Designing a minibinder against endonuclease NucS

A glycine, with no side chain to offer, lies between a leucine and a tyrosine on a helix of endonuclease NucS. The target site comprises this helix, nearby helical segments and a strand. A 63-residue minibinder meets it with a sheet and a helix of its own.

Target sequence: MIKKNEVAHYEEITAFIEAQLKSNFLIKKKSDISLYWKSGELTSKIKELISEHPQKCACLQAFSRNTPPLNLDIFGVVTDGKKFEIVIIEVKLRENVGLAEWSQLLGYCVVSDAKFGLLVNIDAGASSRLSNILVSEIDASKVIRIKANGKEAVHFLGLMQWNTVTKNFEYSNLGQVWSISALSEMLIGQFP

Starting binder: MKRRLYRPTITESPDGKKFRLELEVIITDLDTGSETTEPFDVEFSASGNLSELAEKFKKFFLR

Structure prediction before any mutation:
């Protein structure tokens, strides 16, 4: 099988994550939390969501005016209509992913003010160096942010491997966001 | 030699367009058990492909 295009896997990965998150939201009686997925330039795609879903995404208006011109593989807006959180998913088709890909994800989360970030590699894992860092120090995947007003925020990162045969994530994921179940619990905690 | 990353912290400029990542690298000599701490920092901006961040991150860990 030739795996030359990460984009070919976006829909299957997104559909899997959405199904898992929605199932967990329903179980926890949080069905008023909506998920919307986009791929492409952050600002234009946020404005599309506001137009497409005004009741749930109007809360993104101020955010849409201050977003950088970032091109993202996949991002999700999680919203109850009053509050929102952003999930960034960077998809790679590499023999392994390393510190360059990890730092790029970190940067994307910071500049887009996205609370959650996932580095997903197709049918392969992380380099030994990155794996050792994340195993040795889970706080390496928790980024403390001191905003200009002095308030703290946190970005939580994870590294996951997508299996194209089983259409599922591997169980040896790393970082703060080590599973879709962990992601769902953290997202639920963001909403009253 | 073993390296651990501790306390990654971002501070931002007043206009929110520039960022400084700071963290501590704890280096353990596995033969002696002695530890040293090196600071690591890098600045990056809200624009571009973030290659500056990635390059400085790579260069530090290849030293």
């Amino acid at each position: 099988m030739i795996k030359k295009n990460e984009v070919a896997h976006y829909e299957e990965i997104t559909a899997f994550i959405e199904a898992q998150l929605k199932s967990n939201f329903l179980i926890k009686k949080k069905s008023d939390i909506s998920l919307y997925w986009k791929s492409g330039e952050l600002t234009s795609k946020i404005k599309e969501l506001i137009s497409e879903h005004p009741q749930k995404c109007a809360c993104l208006q101020a955010f849409s005016r201050n977003t950088p011109p970032l091109n993202l593989d996949i991002f999700g807006v999680v919203t109850d209509g009053k509050k929102f959180e952003i999930v960034i998913i960077e998809v790679k088709l590499r023999e392994n992913v390393g510190l360059a890909e990890w730092s790029q994800l970190l940067g994307y989360c910071v500049v887009s003010d996205a609370k959650f970030g996932l580095l997903v590699n197709i049918d392969a894992g992380a380099s030994s160096r990155l794996s050792n860092i994340l195993v040795s120090e889970i706080d390496a995947s928790k980024v403390i942010r001191i905003k200009a007003n002095g308030k703290e925020a946190v970005h939580f990162l994870g590294l996951m491997q997508w299996n194209t045969v089983t259409k599922n994530f591997e169980y040896s994921n790393l970082g703060q966001v080590w599973s879709i179940s962990a992601l769902s619990e953290m997202l639920i905690g963001q909403f009253p | 030699m073993k390296r651990r990353l501790y306390r990654p912290t971002i501070t931002e400029s007043p206009d929110g367009k520039k960022f400084r990542l700071e963290l501590e690298v704890i280096i353990t000599d596995l033969d002696t058990g002695s530890e040293t701490t090196e600071p690591f920092d890098v600045e990056f901006s809200a624009s571009g492909n973030l290659s500056e961040l990635a390059e400085k991150f790579k260069k530090f860990f290849l030293r």

Nothing here has been assayed: all structures and effects on binding are computed predictions. Each round makes substitutions in the parent, the best design so far, and they are carried forward only if they improve on it. Residues numbered up to 63 are the binder's, and all higher numbers are the target's.

Round 1. With P8→F, the binder is predicted to grip the target far worse. In the parent, this loop proline rests against target A140 and V143, and its backbone hydrogen-bonds to that of I144. The variant cannot be placed reliably. A phenyl ring may fit poorly where the two backbones meet.

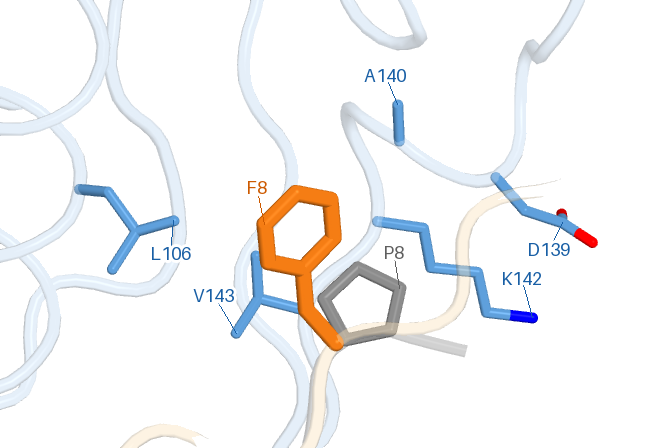
P8→F near target A140 and V143, with the old side chain gray, the new one orange and target residues blue. Throughout, dashed lines are the polar contacts of just the one model drawn; the text follows the consensus of the predictions, so the two can differ.

Round 2. With E12→Q + F19→L applied, predicted binding is greatly reduced. Binder E12, on the second strand, forms a salt bridge with target R145, while F19, on the third, covers V110 and V111. The substitutions remove a charge and an aromatic ring. No dependable complex emerges, and either loss could be responsible.

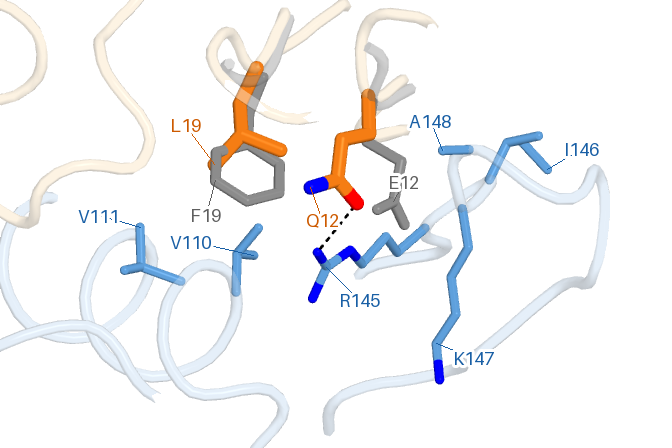
E12→Q + F19→L beside target V110, V111 and R145.

Round 3. The F19→Y + F61→L variant is expected to bind more weakly. The parent's helix residue F61 lies against target L99 and has a backbone hydrogen bond to R129. Leucine offers less surface there, and tyrosine adds a polar group near two target valines, but the variant's placement is too uncertain to test either explanation.

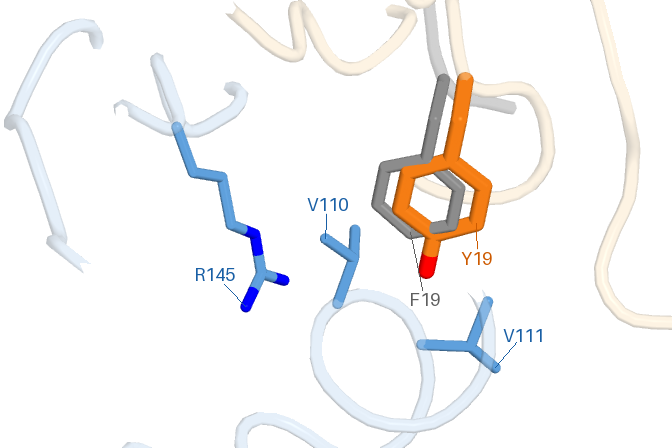
F19→Y beside target V110, V111 and R145.

Round 4. For I10→L + L21→I, computed affinity falls far below the parent's. Binder I10 touches target V110 and R145 while pairing its backbone with I144 and I146, and L21, on the next strand, meets L106. No trustworthy pose results. Both substitutions merely move a branch point, which suggests that shape matters at one or both positions.

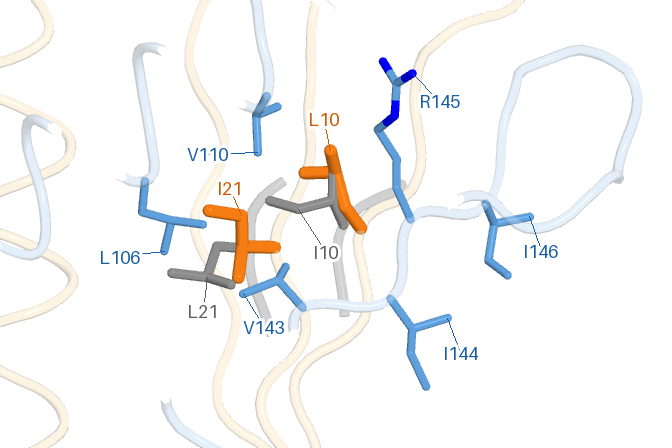
I10→L + L21→I among target L106, V110, V143 and R145.

Round 5. When A54→S is introduced, the modelled complex is tighter. The alanine, on the binder's helix, sits against target A100, whereas serine only grazes A100 and S103. A small hydroxyl may suit this partly polar surface, although the contacts do not explain the gain. This variant becomes the parent.

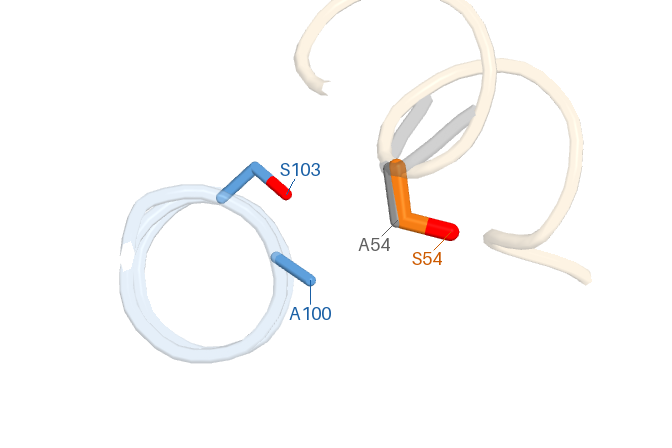
A54→S opposite target A100 and S103.

Round 6. With I10→F + L62→I, the predicted grip is far worse. F10 keeps the backbone pairing and reaches target L106, G107, V110 and V143. Meanwhile binder L21 loses L106, and F44 loses G107 and V110, so the ring appears to displace its own neighbors. Loop position 62 also gives up a faint contact with R129, and its share of the decline is unknown.

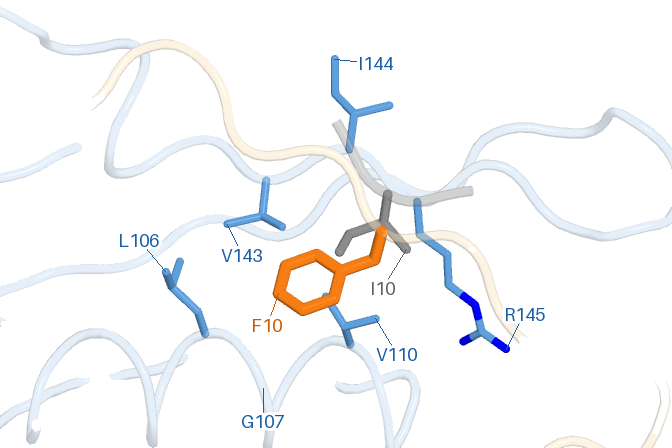
I10→F among target L106, G107, V110 and V143.

Round 7. With F19→Y applied alone, binding is predicted to be greatly reduced. Tyrosine still covers target V110 and V111, but binder T9, T11 and L21 lose their contacts with I144, I146 and L106, respectively. New interactions, including a salt bridge from binder R7 to D139, do not compensate. Accommodating the hydroxyl may shift the sheet on the target.

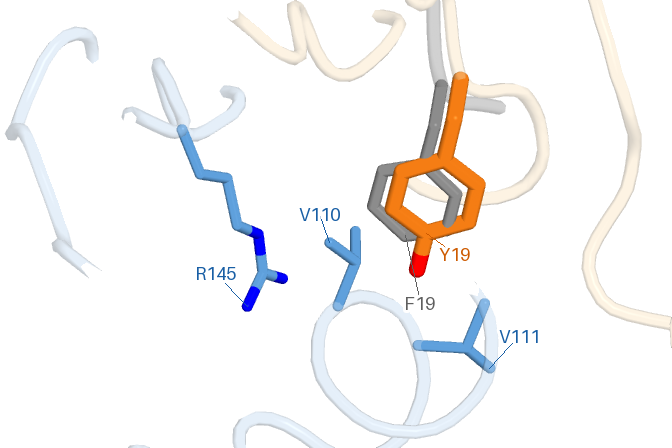
F19→Y with target V110, V111 and R145.

Round 8. All told, the K58→Y variant is computed to bind more weakly. Neither side chain at this helix position holds a steady contact with the target, so the contacts leave the decline unexplained.

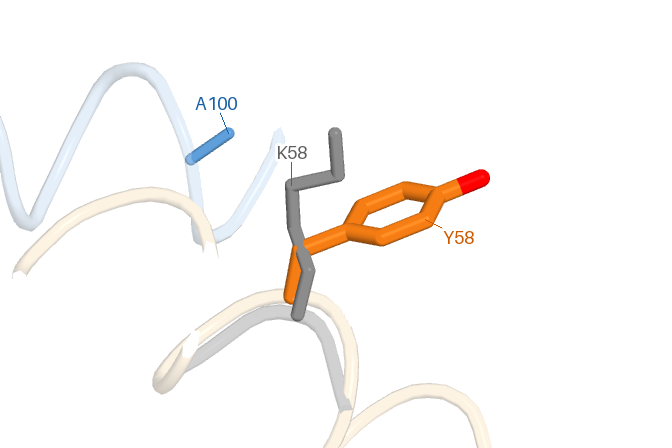
K58→Y near target A100.

Round 9. For I10→V + L50→M, predicted affinity improves on the parent's. Valine retains the backbone pairing and target V110, exchanging contact with R145 for V143. Like isoleucine, it has the β-branching that favors strands. In a binder loop, flexible M50 keeps Q104, G107 and Y108 and extends to V111. Either substitution could supply the gain, and both are carried forward.

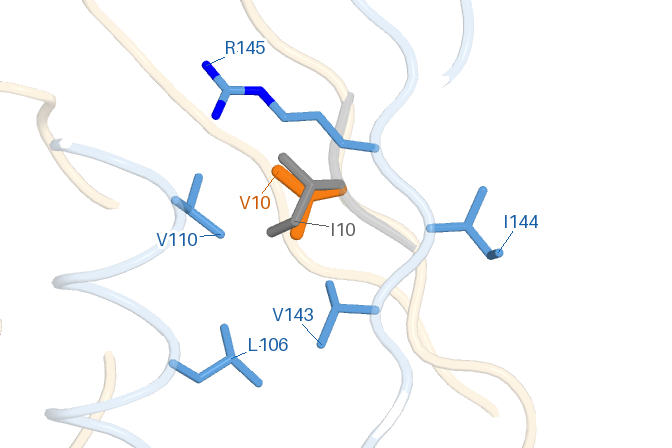
I10→V among target V110, V143 and R145.

Round 10. When P8→I + F19→Y is introduced, the modelled complex is much weaker. I8 adds contact with target L106, and Y19 hydrogen-bonds to R145, yet binder R4, L5 and T9 lose their packing against S136, I133 and I144. Local gains can thus accompany losses farther along the chain. F19→Y was harmful alone, so the effect of isoleucine remains uncertain.

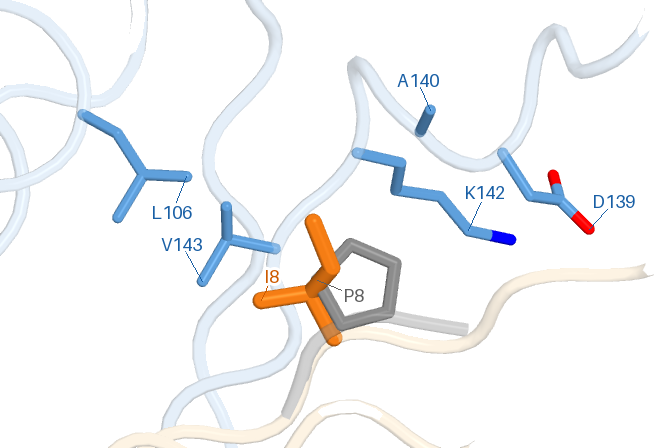
P8→I near target L106, A140 and V143.

Round 11. With P8→F + L53→D, the binder is expected to grip far worse. No reliable pose is found, as with P8→F in round 1. The parent's helix residue L53 leans on target S103, and burying an aspartate's charge there could be costly, but the phenylalanine alone might account for the result.

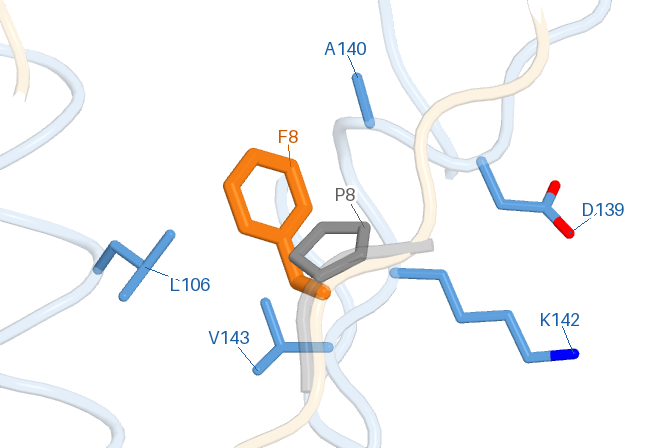
P8→F with target L106, A140 and V143.

Round 12. With R3→S + F61→V applied, computed binding is sharply reduced. On the first strand, R3 only brushes target I133, whereas serine settles against it and hydrogen-bonds to R129. V61 keeps L99 but loses the phenylalanine's contacts with R129 and I133, including the backbone hydrogen bond. The shorter reach of valine is the likelier cause, though it is not tested alone.

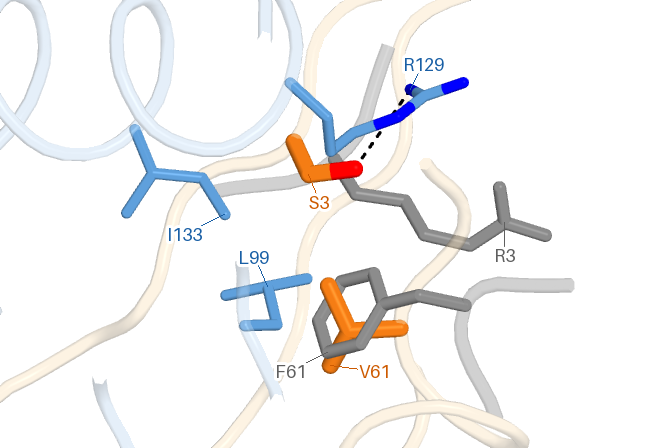
R3→S + F61→V around target L99, R129 and I133.

Round 13. The F44→Y + S54→Y variant is predicted to bind much more weakly. Binder F44, on the fourth strand, covers target G107, V110 and V111, where the glycine leaves room for a ring. Y44 only skims these residues, and Y54 makes just glancing contact with A100 and S103. Added polarity at 44 or added bulk at 54 may prevent a close fit against the target helix.

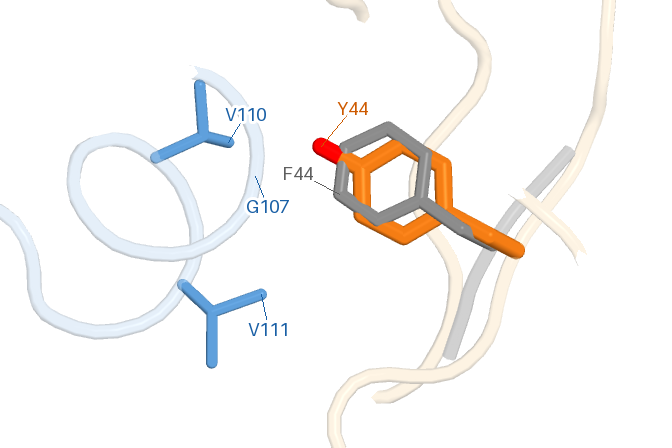
F44→Y over target G107, V110 and V111.

Round 14. For R3→L + L62→S, computed affinity rises above the parent's. L3 lies against both R129 and I133 of the target, plausibly benefiting from a nonpolar side chain in place of a positive charge near an arginine. S62 lightly touches R129, where leucine had no steady contact in the parent. Elsewhere, binder S47 meets P69, and N49 and S54 gain backbone hydrogen bonds to Q104 and S103, while F61 releases I133. The substitutions cannot be credited separately, and both enter the parent.

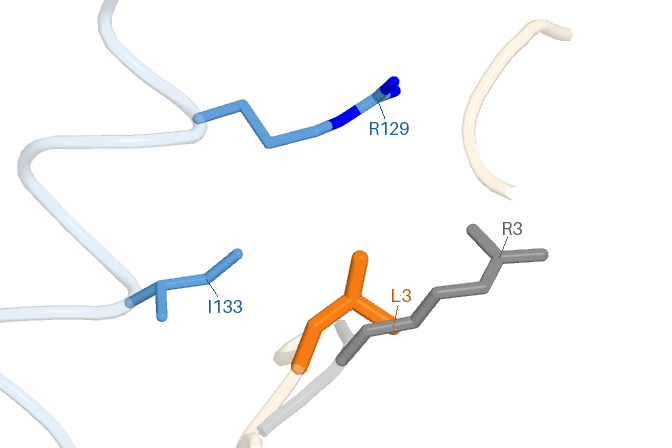
R3→L beside target R129 and I133.

Round 15. When F44→R + M50→L is introduced, the predicted complex is far weaker. R44 loses the ring's hold on target G107 and V111, and L50 keeps the methionine's contacts except Q104. Binder E12 also comes near the like charge of D113. Leucine served at 50 in earlier parents, so suspicion falls mainly on offering a charged arginine to a nonpolar patch.

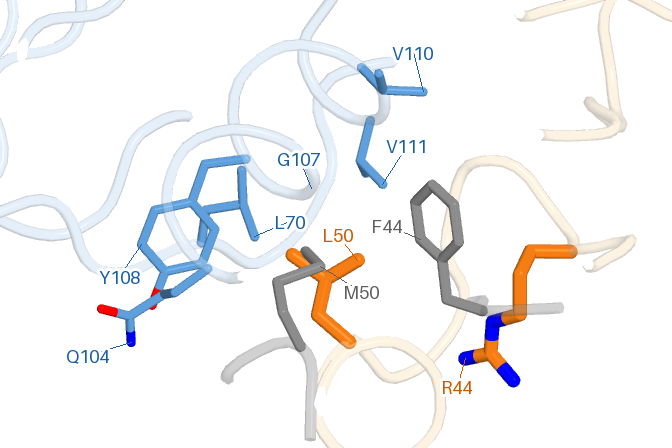
F44→R + M50→L near target Q104, G107, Y108 and V111.

Round 16. With T9→L + S54→I, the modelled grip is about the same. L9 touches target I144 and I146, as threonine does. I54 keeps A100 and trades the hydrogen bond to S103 for contact with Q104. Both positions may tolerate an aliphatic side chain, or their effects may cancel. The parent is retained.

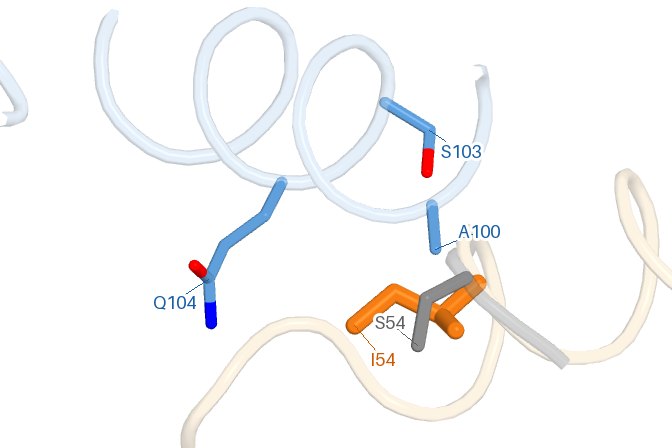
S54→I opposite target A100, S103 and Q104.

Round 17. With L3→W + F61→I applied, expected binding is greatly reduced. Tryptophan reaches the same target residues as leucine, R129 and I133. I61 keeps only L99, losing both packing and hydrogen bonding to R129, and binder T9 and T11 lose I146. The resemblance to round 12 suggests that a β-branched residue replaces F61 poorly, although the bulk of W3 may contribute.

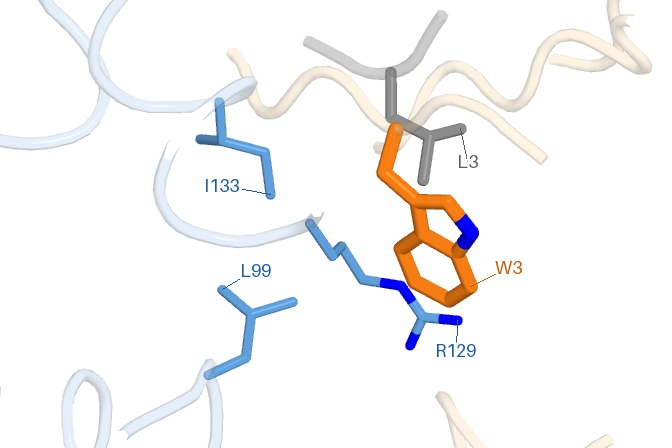
L3→W near target L99, R129 and I133.

Round 18. All told, the F19→E variant is predicted to bind more weakly. Glutamate forms a salt bridge with target R145 and still touches V111, but it loses V110, and binder T11, S54 and F61 each lose an interaction. The ion pair apparently does not repay the loss of nonpolar cover.

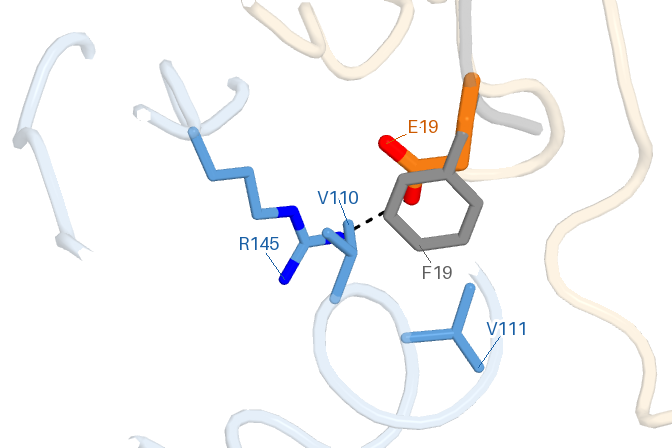
F19→E beside target V110, V111 and R145.

The best design is that of round 14. It carries R3→L + I10→V + L50→M + A54→S + L62→S, has a confidently modelled interface, and is predicted to bind far better than the starting binder.

Final binder: MKLRLYRPTVTESPDGKKFRLELEVIITDLDTGSETTEPFDVEFSASGNMSELSEKFKKFFSR

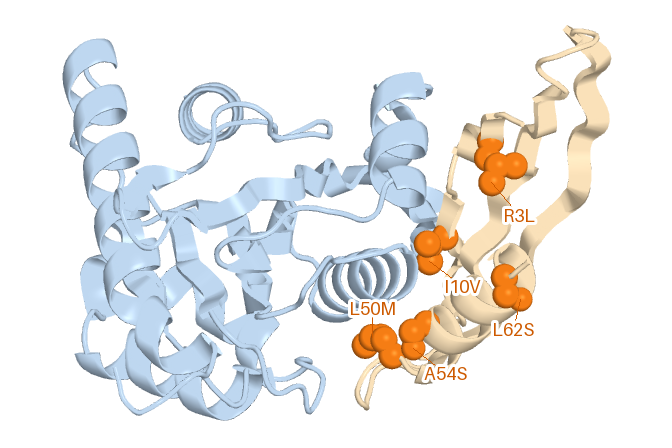
The final complex, with the target pale blue, the binder pale orange and side chains that differ from the start shown as orange spheres.

The predictions favor a binder whose backbone, at positions 8 and 10, pairs with target I144 and I146. Proline at 8 and a compact β-branched residue at 10 suit this arrangement, with E12 alongside to meet R145. They also favor phenylalanine at three binder positions: 19 over V110 and V111, 44 over G107 and V111, and 61 against L99 and R129. The evidence is firmest at 19, since 44 and 61 change only alongside other substitutions.

Around this core, the favored design places leucine at 3 against target R129 and I133, leucine at 21 against L106, methionine at 50 along the helix from Q104 to V111, and serine at 54 by A100 and S103. The predictions argue against bulky rings at 8 or 10, hydroxyls or charges at 19 or 44, and smaller aliphatic residues at 61. A new hydrogen bond or salt bridge is not, by itself, a reason to give up nonpolar packing on this surface.